The target is a bacterial STAS/SEC14 domain-containing protein: MPYKTTWEANGIVWRFYGDVTAEEIEAANDEFYRDERSDISTYQIIDVLEVNDVEWTDMDIKEMAAQDKGASLLLNRIYVAYISNKEAVTHVLEKYIEISQMLNSSWKFKGFTDMESARDWLKKAGTDTSSQKS

The starting binder is a nanobody (both chains numbered sequentially): QVQLQESGGGLVQPGGSLRLSCAASGSTISRYNVGWYRQAPGKQREQVATINVYGIAVYADSVKGRFTISRDNAKNTVYLQMNSLKPEDTAVYYCNARRFGIIRPGARSWGQGTQVTVSS

Structure prediction before any mutation:
């Protein structure tokens, strides 16, 4: 399943489409972790507005949260913004966030329904998303 | 290529304990996320616990609080401590290793399994 990766000066944006597997999300995360730009990144924006469904088990969600918790011990604090407007997809994202909080991740996670709101949150958090500076 | 061998299974009474071992050879287990799966007769194989390269473990709800997965990278081995065993835990238990970031058919290594039977 194709997705698009866009690196920004201080973060990364992913856009996913269609039916997304846990393996595809894992591949996108691995791309981030292997790239040296992740060392200076302060945010991830994950756009799933064009995703129809996520076929994840409860264990898939738990494993992804545990992987990201482990990464948070080695990287700077990351702000993660999810952009979703479909109930089924939002439900999976909410479970992921809950598990990440229970694991005491140092990363901050928040869901939004549009890119503008996500970027406003990141700006208020002190992250510089100015690759689109006005 | 990592090779996996499970051990430690057996017959145990309800409420008892067992410790399963997953010994790795051919590669260091430290590079792998390792899971324990089980398959009861007539049922699909299900994941019960996973421990990642960072040492963070997650569990299926049916075993949480009773089972503990751990890794000992110096011994190249992953363990599953199973306490408060129930008849419903009767299954063949398999360990599975997958190097994170490799997503393709055949990317997982499986052991041959070890039988756990919980019966009076």
């Amino acid at each position: 399943m194709p997705y698009k990766t866009t690196w920004e000066a201080n973060g990364i944006v992913w856009r996913f489409y269609g039916d997304v597997t846990a393996e595809e999300i894992e591949a996108a995360n691995d791309e981030f972790y292997r790239d040296e730009r992740s060392d200076i990144s302060t945010y991830q924006i994950i756009d799933v507005l064009e995703v129809n469904d996520v076929e994840w088990t409860d264990m898939d969600i738990k494993e992804m949260a545990a992987q990201d918790k482990g990464a948070s011990l080695l990287l700077n604090r990351i702000y993660v913004a999810y952009i979703s407007n479909k109930e089924a997809v939002t439900h999976v994202l909410e479970k992921y966030i809950e598990i990440s909080q229970m694991l005491n991740s140092s990363w901050k996670f928040k869901g939004f329904t549009d890119m503008e709101s996500a970027r406003d949150w990141l700006k208020k958090a002190g992250t510089d998303t100015s690759s689109q500076k006005s | 290529q990592v090779q996996l061998q499970e051990s430690g299974g057996g017959l145990v009474q309800p409420g008892g304990s067992l410790r399963l071992s997953c010994a790795a050879s051919g590669s260091t287990i430290s590079r792998y996320n390792v899971g324990w799966y089980r398959q009861a007769p007539g049922k699909q194989r299900e994941q019960v616990a996973t421990i990642n390269v960072y040492g963070i473990a997650v569990y299926a709800d049916s075993v949480k609080g009773r089972f503990t997965i751990s890794r000992d990278n110096a011994k190249n081995t992953v363990y599953l401590q199973m306490n408060s065993l129930k008849p419903e835990d009767t299954a063949v238990y398999y360990c599975n290793a997958r190097r994170f970031g490799i997503i393709r058919p055949g990317a997982r290594s499986w052991g041959q399994g070890t039988q756990v039977t919980v019966s009076s």

Every structure and binding effect described here is computed, not measured.

Q: What does Y54W/I56P do in the binder's CDR2?

A: It brings a large predicted loss. Y54 originally lies against target Q67 and G70, and I56 against target A66 and K69, but the mutant has no reliable pose. A bulkier ring or a backbone-constraining proline could be responsible.

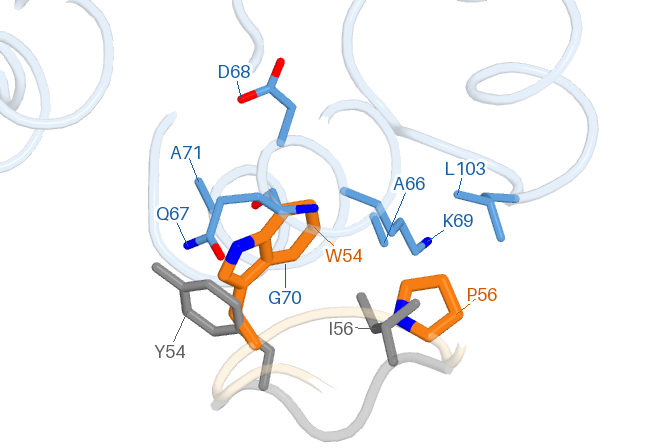
Y54W/I56P overlaid on the earlier pose near target A66, Q67, K69 and G70, with old side chains gray, new ones orange and target residues blue. Dashes in these pictures mark polar contacts in a single prediction; a bond that most other predictions lack is treated as absent in the text.

Q: How does N52L/Y54N fare, also in CDR2?

A: The calculation strongly disfavors it and cannot place it with confidence. Leucine's side chain cannot reproduce N52's hydrogen bond to the target A66 backbone, and asparagine lacks Y54's broad ring. Either change might matter.

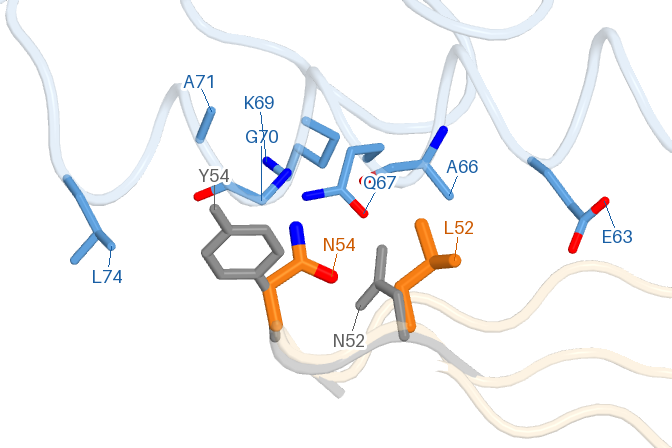
N52L/Y54N overlaid on the earlier pose near target A66, Q67 and G70.

Q: What about I56Y/V58Q?

A: This mutant badly underperforms in silico. V58 normally rests on target K62 and E63, along the same helix that I56 touches. Larger, more polar replacements may fit poorly there, though no dependable pose emerges to show it.

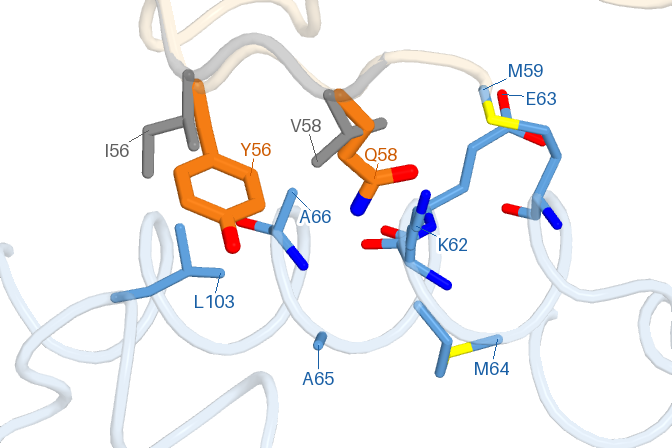
I56Y/V58Q overlaid on the earlier pose near target K62, E63 and A66.

Q: What follows from I56M/Y59F?

A: The prediction is essentially unchanged, so the starting design stays. Flexible, nonpolar methionine covers target A66 and K69 as isoleucine does. Binder residue 59 hydrogen-bonds to target K62 through its backbone, a bond that survives removal of the hydroxyl.

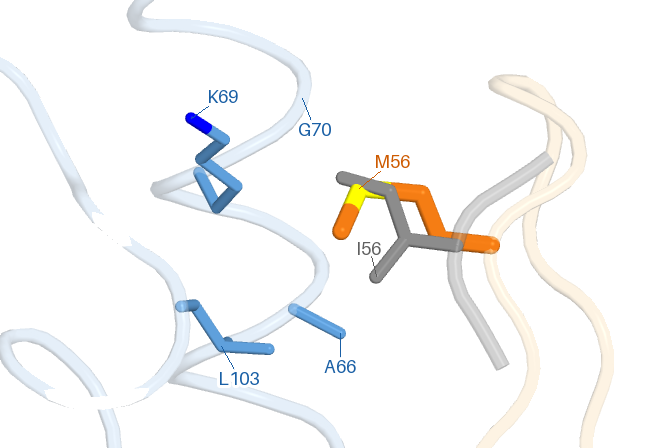
I56M beside target A66 and K69.

Q: What happens with G101L/I103S in CDR3?

A: There is a predicted gain, and this becomes the best design so far. G101 only grazes target D30, whereas L101 packs against target Y33 and makes a backbone hydrogen bond to target R34. S103 gives up isoleucine's contact with target E23, keeps target E26 and A27, and hydrogen-bonds to target D30. A nonpolar group against a ring and a hydroxyl beside a carboxylate could both contribute.

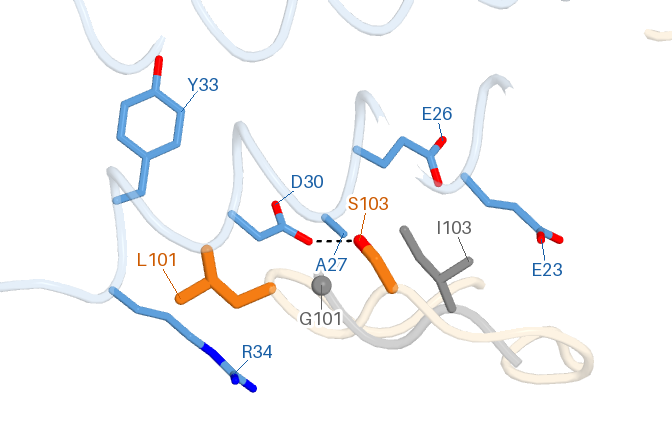
G101L/I103S beside target A27, D30, Y33 and R34.

Q: With G101L/I103S in place, how does I56F/I102V compare?

A: It underperforms in silico. F56 keeps target K69 but trades target A66 for G70 and L73, suggesting that the ring cannot sit where isoleucine does. In CDR3, I102 only brushes target D30 and R34, and V102 brushes D30 alone.

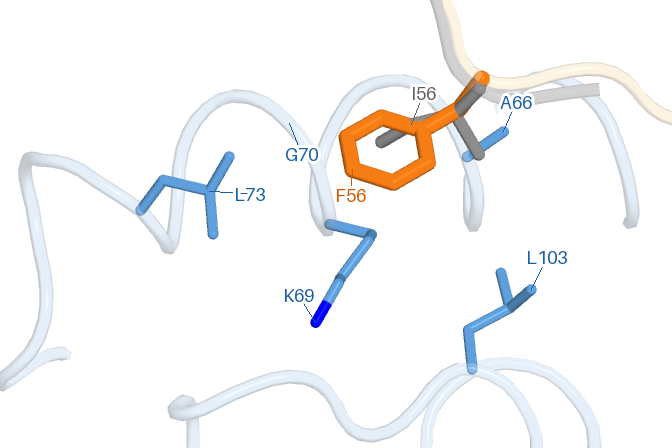
I56F beside target A66, K69, G70 and L73.

Q: How is I56S/F100Q judged?

A: It is heavily disfavored by the calculation, with no trustworthy pose. I56 and the CDR3 residue F100, which leans on target Q67, both become smaller and polar, plausibly removing needed packing.

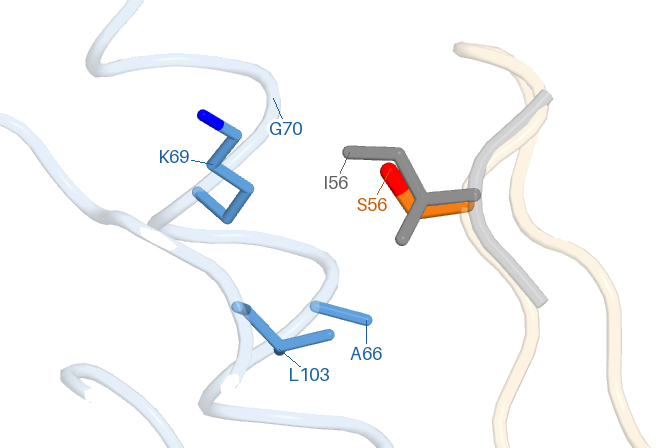
I56S overlaid on the earlier pose near target A66 and K69.

Q: What is the effect of Y54K/R98M?

A: The predicted loss is large, and the binding pose becomes uncertain. Lysine replaces the flat ring covering target G70 with a charged chain, while neutral methionine cannot keep the salt bridge from CDR3's R98 to target E26.

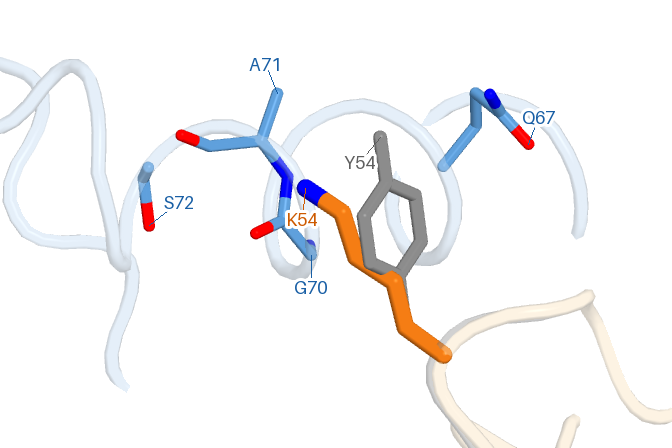
Y54K overlaid on the earlier pose near target Q67 and G70.

Q: And I56Y/S103Q?

A: It falls far behind the best design so far in silico, without a convincing pose. Tyrosine may crowd target A66 and K69, and glutamine may be too long to reproduce S103's hydrogen bond to target D30. Both I56Y mutants fare poorly, but neither isolates that substitution.

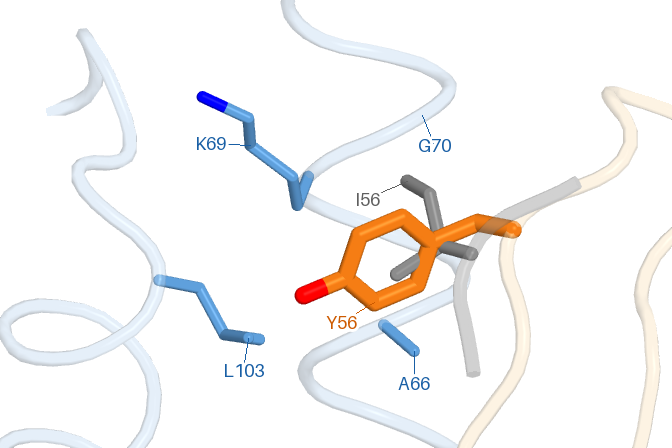
I56Y near target A66 and K69.

Q: Where does N33T/L101S lead?

A: To a predicted loss. In CDR1, binder N33 is by now only skimming target Q67, and threonine makes no lasting contact. S101 loses leucine's packing on target Y33 and the backbone bond to target R34, and S103's bond to target D30 also goes. R98 gains a salt bridge to target E63, apparently too little to compensate.

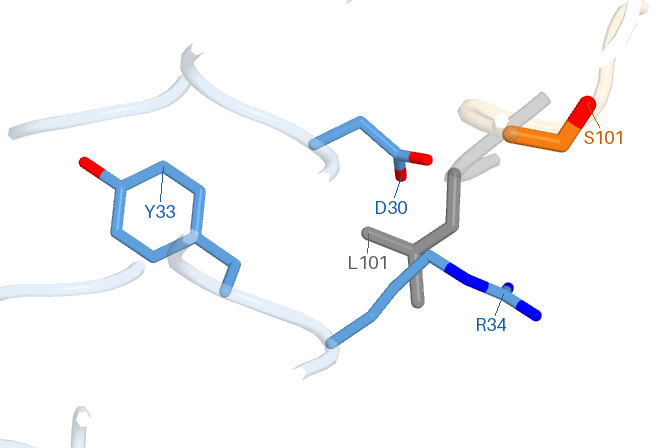
L101S beside target D30, Y33 and R34.

Q: What comes of R31I/F100Y?

A: It outperforms the best design so far in silico, and both substitutions are carried forward. Neither arginine nor isoleucine at CDR1 position 31 touches the target consistently, and Y100 rests on target Q67 as F100 does. The contacts therefore do not explain the gain.

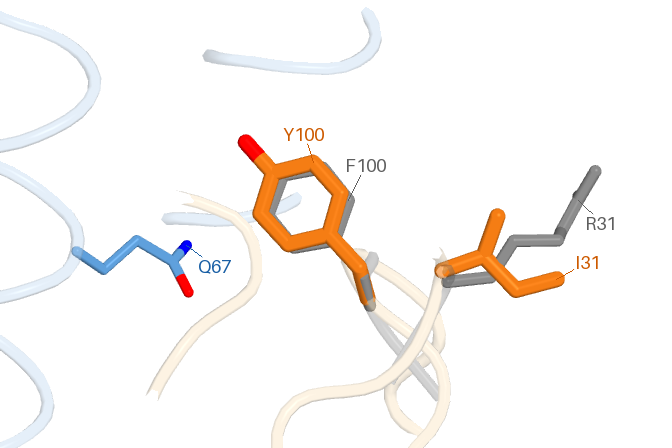
R31I/F100Y with target Q67.

Q: On that background, what does Y54F/V58A do?

A: The calculation disfavors it by a wide margin. F54 still covers target G70, while A58 keeps target K62 but no longer reaches target E63. That lost packing is a plausible cause, although the missing tyrosine hydroxyl could also matter.

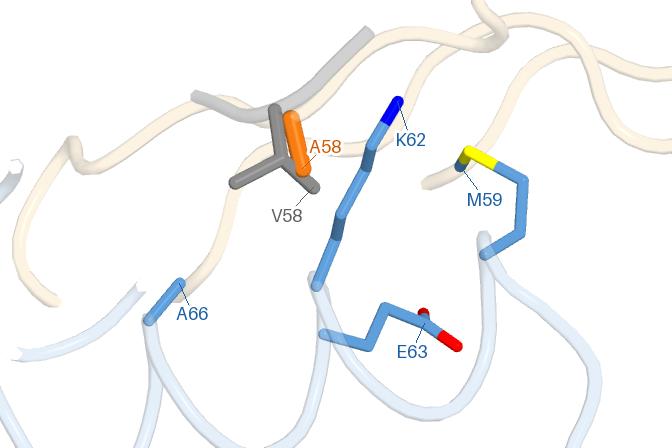
V58A beside target K62 and E63.

Q: How does R98M/L101A perform?

A: It shows a large predicted loss. M98 gives up the salt bridge to target E26 and drifts out of steady contact. L101 spans target D30, Y33 and R34, but A101 merely grazes D30. S103 also loses its hold on target A27 and D30, suggesting that these CDR3 contacts support one another.

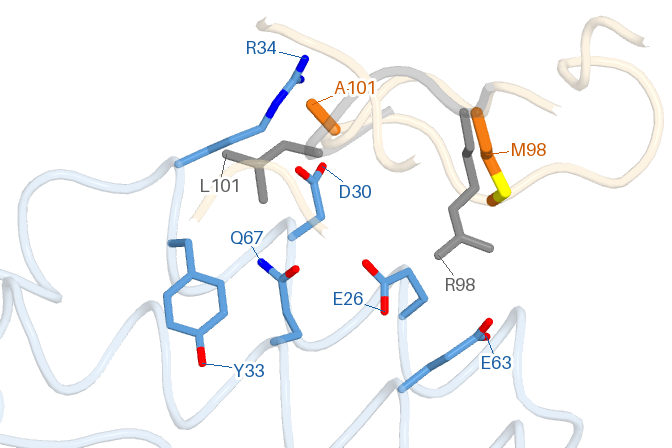
R98M/L101A beside target E26, D30, Y33 and R34.

Q: What about Y100V/S103K?

A: The calculation disfavors it. V100 hardly reaches target Q67. Despite its positive charge, K103 does not pair with target D30 as serine does, and only brushes target R34. Binder N33 regains a hydrogen bond to target Q67, but T50's hydrogen bond and V58's packing with target E63 disappear, as does L101's packing on target D30, so the binder seems to shift.

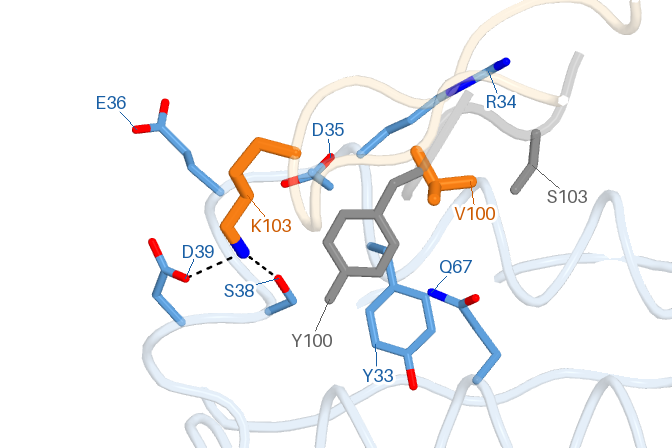
Y100V/S103K near target R34 and Q67, with the earlier binder overlaid on the new pose.

Q: What is the result of N52H/Y54M?

A: It underperforms severely in silico and finds no reliable pose. Histidine can hydrogen-bond, but may lack the geometry to reach the target A66 backbone as N52 does. Methionine also removes the ring over target G70.

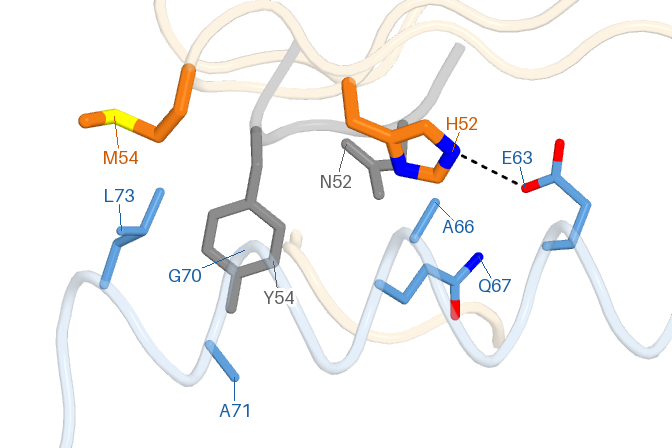
N52H/Y54M overlaid on the earlier pose near target A66, Q67 and G70.

The best design overall carries R31I/F100Y/G101L/I103S, with a confidently modelled interface and a large predicted gain over the start: QVQLQESGGGLVQPGGSLRLSCAASGSTISIYNVGWYRQAPGKQREQVATINVYGIAVYADSVKGRFTISRDNAKNTVYLQMNSLKPEDTAVYYCNARRYLISRPGARSWGQGTQVTVSS

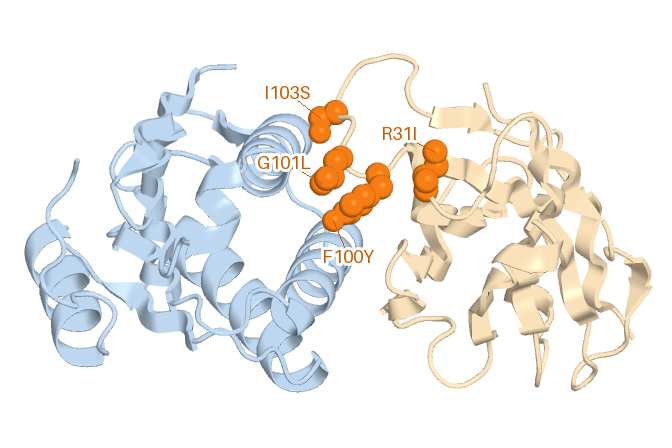
The final complex, with the target pale blue, the binder pale orange and substituted side chains as orange spheres.

The predictions favor a binder that grips two helical stretches of this target. Along target M59 to G70, they favor keeping N52 for its bond to the target backbone, tyrosine at 54, a nonpolar, nonaromatic chain such as isoleucine or methionine at 56, valine at 58 and an aromatic ring at 100. Binder Q47 and T50 hydrogen-bond to target E63, and binder Y59 and D61 engage target K62, though of these only Y59 is varied.

Along target E26 to R34, they favor a positive charge at binder position 98, a sizeable nonpolar side chain at 101 and a small hydrogen-bonding one at 103. Mutants that replace N52 or Y54, put a ring or serine at 56, shrink 58, 100 or 101, neutralize 98 or place a long polar chain at 103 are all disfavored. Because substitutions always come in pairs, each single-position preference remains an inference.